# A nanobody against an Amanita muscaria DRBM domain-containing protein

The target is a DRBM domain-containing protein from Amanita muscaria, possibly just one domain of it. The starting design is a nanobody that finds no well-defined resting place on its surface. All structures and effects on binding described here are computed and have not been checked by experiment.

Target sequence: MSSQDQQQNQAQQVEHNRMWLNNFVQGRQLGNITYNDEENLQEQTWTATVQLNGTNIGTGQAGSKKGARENAAREGLAFLQSQHGN

Starting nanobody: QVQLVETGGGLVQTGGSLRLSCKASGRISRILYMGWFRQAPGKERDFVAKISRSGTVTTYADSVKGRFTISRDNASNMVYLLMNNLKPEDTAVYYCAAEIVWLDSSGRAKSETYWGQGTQVTVSS

Residues are numbered sequentially along each chain, without an antibody numbering scheme. Each variant mutates the incumbent, the best design so far, and is compared with it. CDR1, CDR2 and CDR3 are the nanobody's binding loops.

## 1. S29Q+L32A+G107Y

The binder's S29 and L32 lie in CDR1 and G107 in CDR3, none with an assignable partner. The variant is a poorer predicted binder and is dropped. Its placement is also uncertain, so contacts offer no explanation.

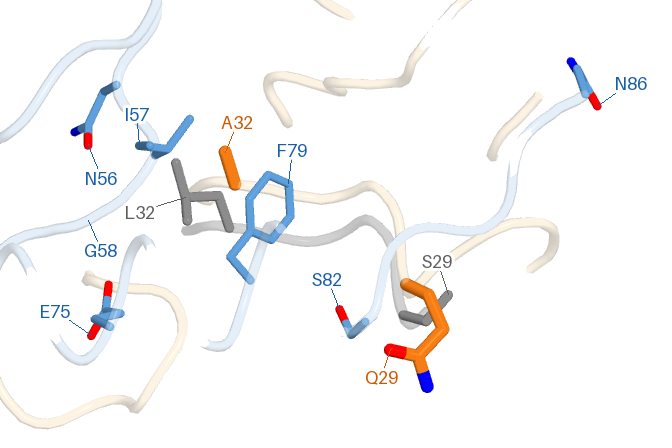
L32A and S29Q near target I57, E75 and F79, with old side chains gray, new ones orange and target residues blue. Dashes in these pictures mark polar contacts in a single prediction; the text goes by what most predictions agree on, which may be fewer bonds.

## 2. R30Y+S52N+G107Y

These mutations touch all three loops of the unplaced starting design. Predicted affinity is higher, and the variant becomes the incumbent. A defined interface appears: binder Y30 rests against target Q83, and Y107 against target L30. Binder N52 hydrogen-bonds to the backbone of target T59 and to E75. Its amide plausibly ties a target strand and helix together, though the mutations share the credit.

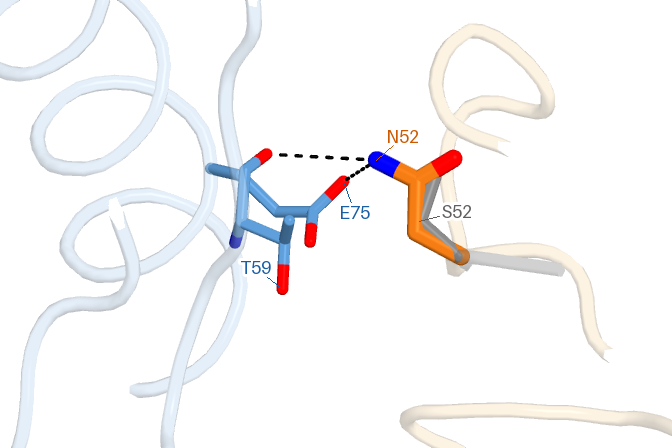
S52N with target T59 and E75.

## 3. S54H+Y107V+R108Y

In CDR2, S54 hydrogen-bonds to target E75. In CDR3, Y107 lies against target L30 and R108 grazes target N53. The combination is predicted to be harmful and is discarded. H54 keeps the E75 bonds, V107 retains its partner and adds a backbone bond to target N53, and Y108 has no lasting contact. These changes leave the decline unexplained.

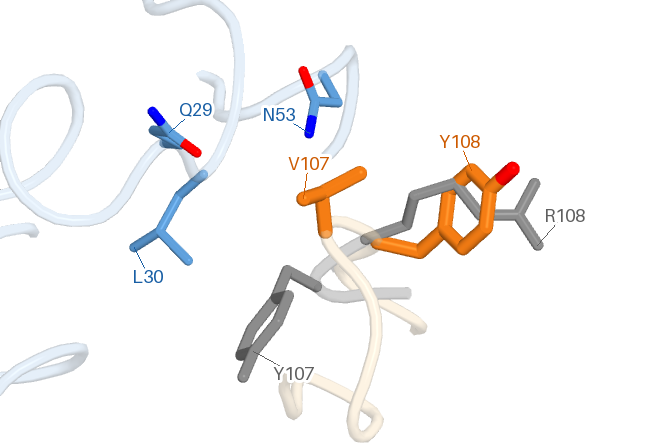
Y107V and R108Y with target Q29, L30 and N53.

## 4. R108K

Lysine keeps the positive charge of an arginine that only brushes target N53. The mutation is predicted to be harmless but brings no gain, so the incumbent stays. K108 has no persistent partner, and binder L103 loses touch with target H84. Position 108 appears peripheral.

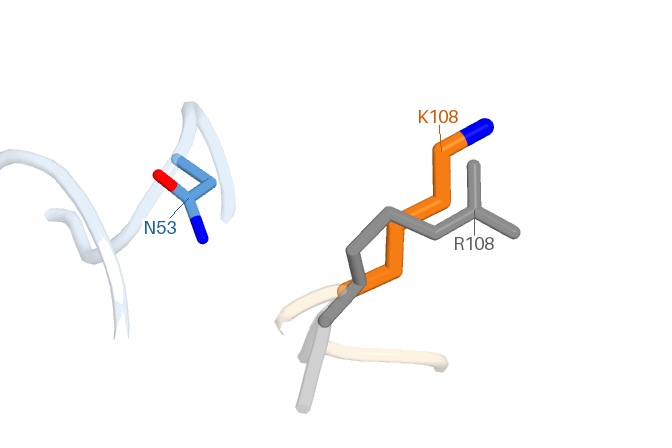
R108K with target N53.

## 5. V101I

V101 in CDR3 sits against target T55 and F79, with a backbone hydrogen bond to Q83. Isoleucine is predicted to be tolerated, without advantage, and is not retained. The same contacts persist, suggesting room for an extra methylene group but no use for it.

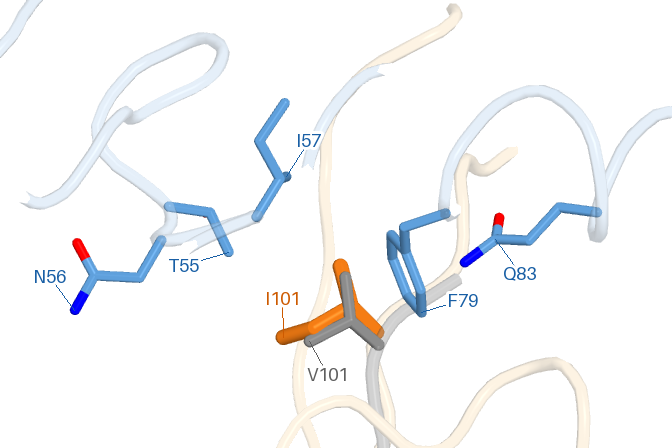
V101I with target T55, F79 and Q83.

## 6. N52K+V57L+A109S

Binder N52 bridges target T59 and E75, V57 covers target T59 and G60, and A109 touches target T55 and bonds to it through the backbone. The predicted effect is strongly negative, and the variant is rejected. It has no reliable placement. Lysine could complement glutamate's charge but may be too long to reproduce the bridge; either other mutation could also contribute.

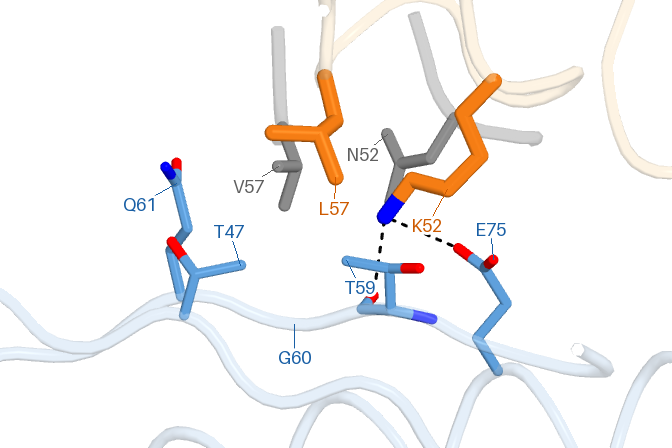
N52K and V57L with target T59, G60, Q61 and E75.

## 7. Y30R

The original arginine returns to CDR1 in place of a tyrosine leaning on target Q83. Predicted affinity is essentially unchanged, and Y30 stays. R30 only skims target F79 and Q83, while a backbone bond to Q83 forms from binder S29 and disappears from V101. The tyrosine therefore seems unnecessary for variant 2's gain.

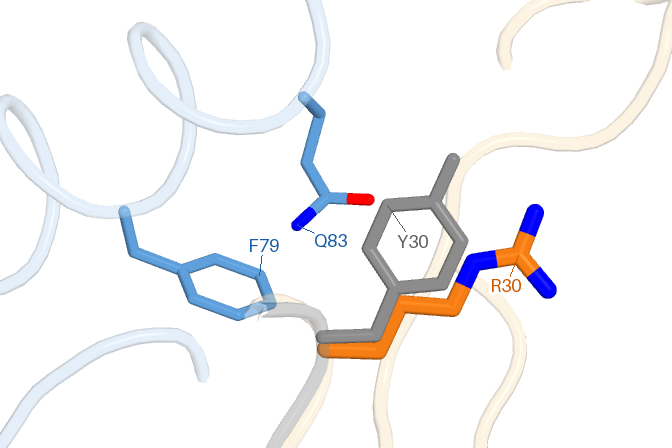
Y30R with target F79 and Q83.

## 8. R53H

R53 in CDR2 lies across target E75 and F79. Histidine is predicted to be highly advantageous and enters the incumbent. H53 stays against E75 and adds a backbone hydrogen bond to it. Binder Y30 and L103 now reach F79 as L32 leaves it, and S29 bonds to Q83 while Y30 and V101 lose contacts there. The shorter side chain may let the loops settle around F79, outweighing the lost positive charge beside a glutamate.

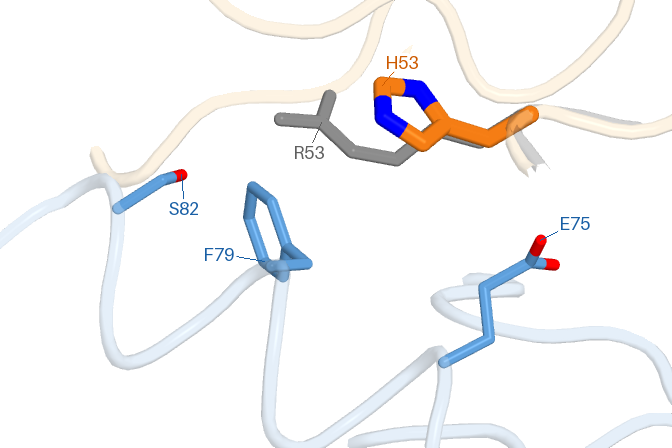
R53H with target E75, F79 and S82.

## 9. N52Y

An aromatic ring replaces the CDR2 amide linking target T59 and E75. Predicted affinity is much lower, so N52 stays. Y52 touches T59 but makes neither hydrogen bond, and binder Y33 and V57 lose T59, although Y107 gains target H84. This single mutation suggests that the site needs a compact polar group.

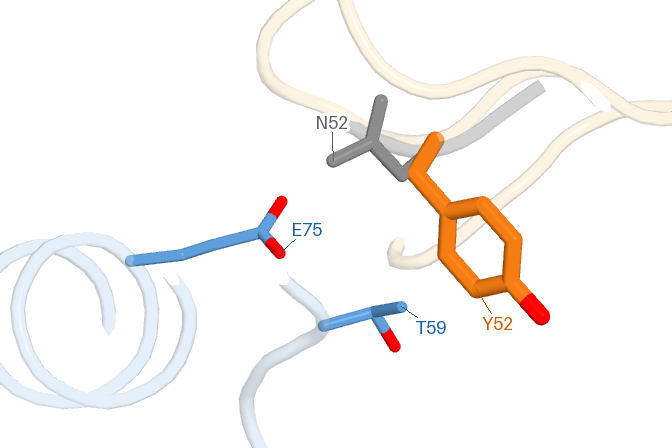
N52Y with target T59 and E75.

## 10. Y30L+L32I+H53Y

Binder Y30 contacts target F79, L32 contacts N56 and I57, and H53 engages E75. The set is predicted to be severely damaging and is dropped. Binder L30 shifts to Q83, while I32 and Y53 both meet F79. Binder L103 loses target F79 and L80, and S29 its bond to Q83. Much of variant 8's rearrangement is undone, perhaps because a larger residue again occupies position 53, though no mutation is isolated.

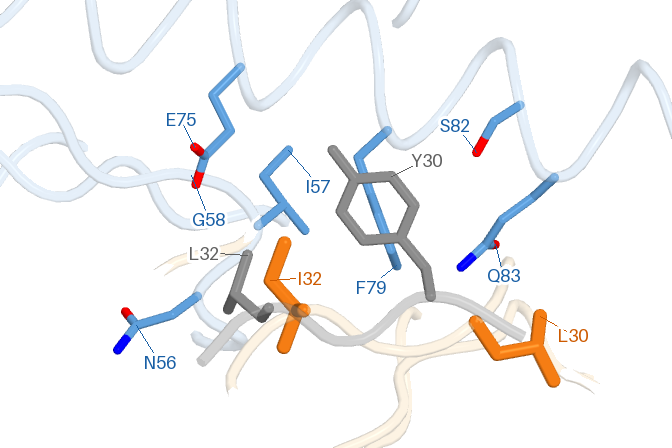
L32I and Y30L with target I57, F79 and Q83.

## 11. Y33I

Y33 in CDR1 both touches and hydrogen-bonds to target T59. The isoleucine variant is a better predicted binder and takes over as incumbent. Yet I33 gives up both interactions and merely grazes target N56. The contacts do not account for the gain, which shows that a hydrogen bond is not always worth preserving.

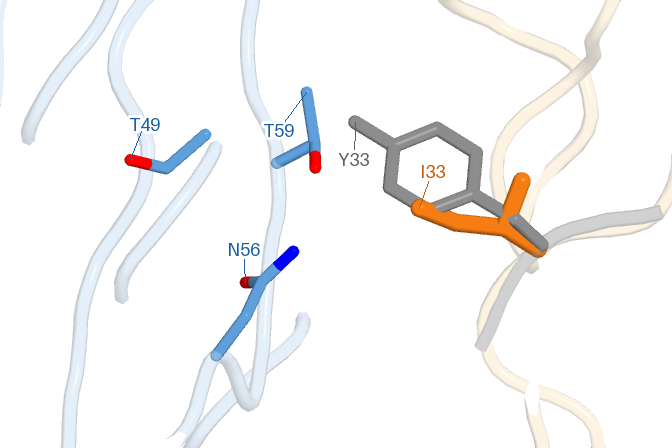
Y33I with target T49, N56 and T59.

## 12. Y30L+V57M

Binder Y30 lies against target F79 and S82, and V57 along the target strand at T59, G60 and Q61. The pair is predicted to be very harmful, and the incumbent stands. No dependable binding arrangement remains. A longer residue at 57 may fit the strand poorly, as in variant 6, but Y30L also recurs from a poor variant.

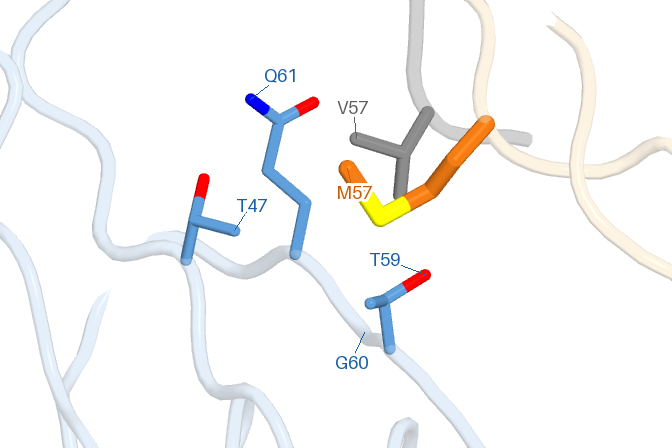
V57M with target T59, G60 and Q61.

## 13. Y30V+L103Y+R108L

L103 in CDR3 nestles among target F79, L80, Q83 and H84, its backbone bonded to Q83. Binder Y30 touches F79 and S82, while R108 is largely free. This is a far poorer predicted binder and is discarded. Its position on the target becomes uncertain. Tyrosine may overfill the leucine's site, or valine may cover too little of the helix.

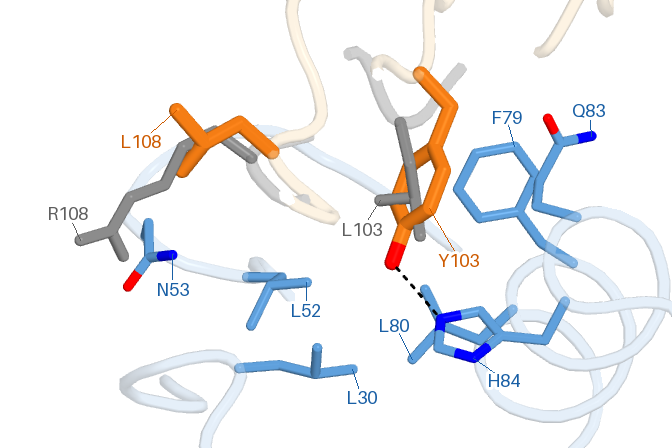
L103Y and R108L with target L30, F79, L80, Q83 and H84.

## 14. L32M+L103R

Two binder leucines change: L32 against target N56 and I57, and L103 against the helix around F79 and L80. Predicted affinity falls sharply, and both leucines stay. The variant cannot be placed with confidence. Putting a charge into a largely nonpolar site is a likely cost, although methionine's share is unknown.

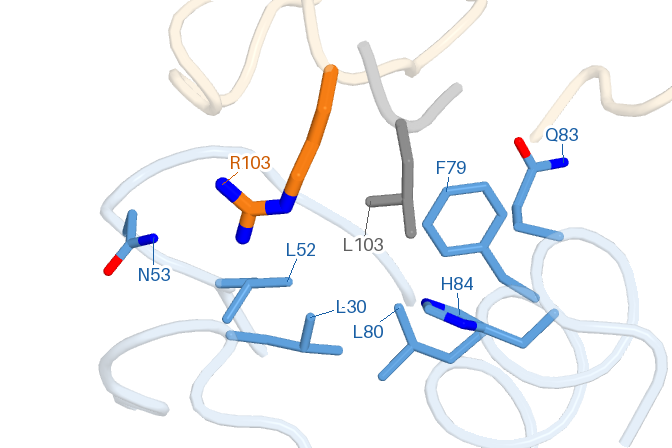
L103R, with the variant overlaid on the earlier design's pose, near target F79, L80, Q83 and H84.

## 15. Y30W+Y107D

Binder Y30 touches target F79 and S82, and Y107 touches target L30 and H84. The pair is predicted to be helpful and is carried forward. W30 extends its coverage to target A78, while D107 stays against target L30 and hydrogen-bonds to H84. A broader ring suits a helix face and a carboxylate suits histidine, so either or both may explain the gain.

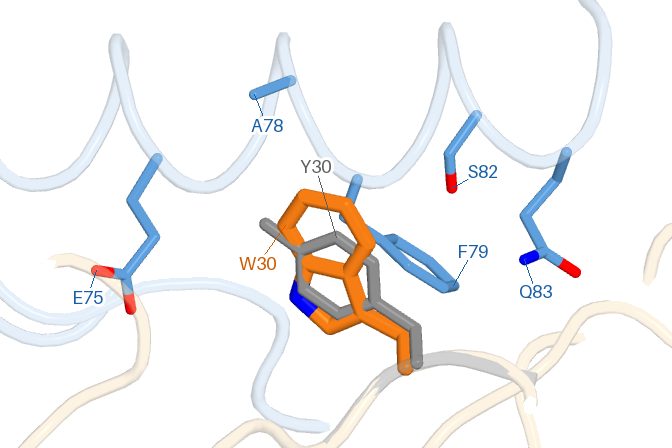
Y30W with target A78, F79 and S82.

## 16. L32Y+W102V+A109Q

Binder L32 meets target N56 and I57, and W102 brushes F79 and Q83. A109 rests on target L52 and T55, with a backbone bond to the latter. The predicted effect is heavily negative, and the variant is rejected. Y32 adds target G58 and a bond to T59, Q109 reaches F79, and V102 has no stable partner. Binder L103, however, loses F79, L80 and its bond to Q83, suggesting that the added bulk displaces more valuable contacts.

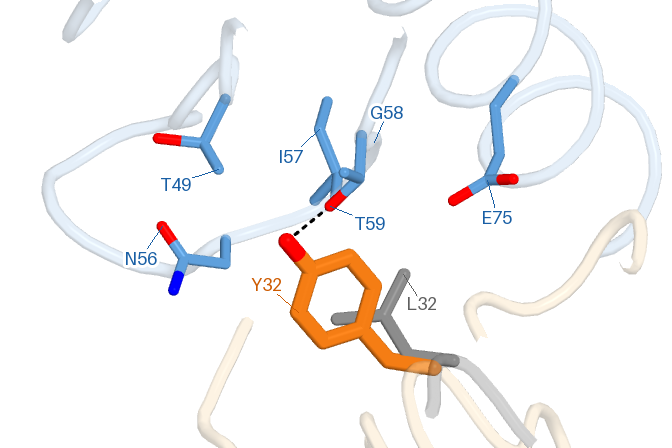
L32Y with target N56, I57, G58 and T59.

## 17. N52S+S111D

Binder N52 bridges target T59 and E75, while S111 in CDR3 lightly touches target T55. Predicted affinity is lower, and the incumbent remains. D111 sits more closely against T55, but S52 makes only glancing contact with T59 and E75. Serine is probably too short to span them.

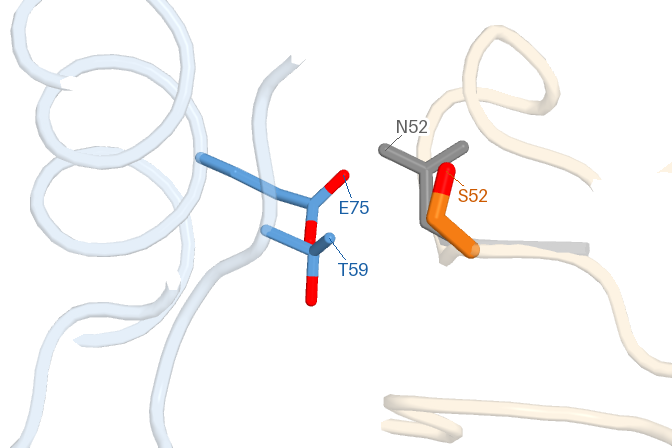
N52S with target T59 and E75.

## 18. S54F+S111D

Binder S54 bonds to target E75 through both backbone and side chain, and S111 grazes target T55. The predicted effect is neutral, and neither mutation is kept. F54 trades the side-chain bond for contact with target R74, E75 and A78, perhaps an even exchange. Binder H53 gains a backbone bond to E75, and D111 again meets T55. Tolerance of S111D here points to N52S as the likelier liability in variant 17.

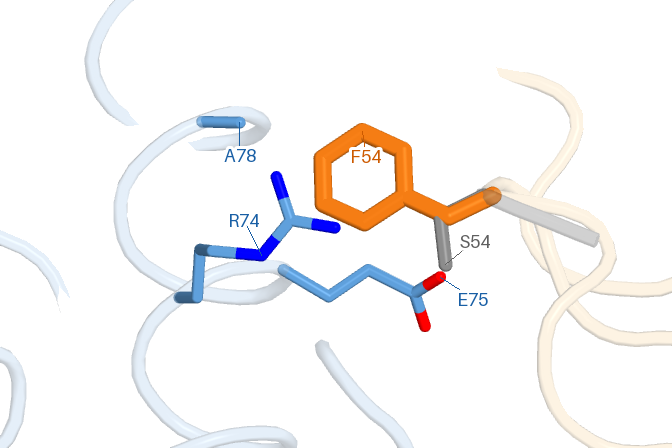
S54F with target R74, E75 and A78.

## What the target wants

The best design is variant 15, which differs from the start by R30W+Y33I+S52N+R53H+G107D. It is a far better predicted binder, with a confidently modelled interface.

Final nanobody: QVQLVETGGGLVQTGGSLRLSCKASGRISWILIMGWFRQAPGKERDFVAKINHSGTVTTYADSVKGRFTISRDNASNMVYLLMNNLKPEDTAVYYCAAEIVWLDSSDRAKSETYWGQGTQVTVSS

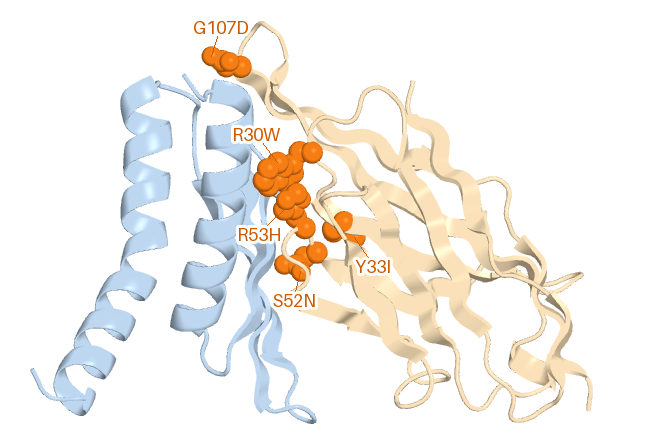
The whole final complex, with the target pale blue, the binder pale orange and side chains that differ from the start as orange spheres.

The predictions favor a binder that spans the target's helix from E75 to H84 and the adjacent strand from T55 to Q61. At the polar end, they favor asparagine at binder position 52, linking E75 to the T59 backbone, with histidine rather than arginine at 53. Both positions have support from single mutations, as does isoleucine over tyrosine at 33. Position 54 appears to accept serine or phenylalanine.

Around target F79, the favored binder residues are nonpolar: leucine at 103, valine or isoleucine at 101, and tryptophan at 30, whose predicted benefit is shared with aspartate at 107 beside target H84. Binder S29 bonds to target Q83, while L32, V57 and A109 line the strands.

The predictions discourage replacing binder N52, lengthening V57, or putting a bulky or charged residue at 103, although the evidence for 57 and 103 comes only from combined mutations. Extra contacts elsewhere appear to be a poor trade when they pull binder L103 away from target F79 and L80.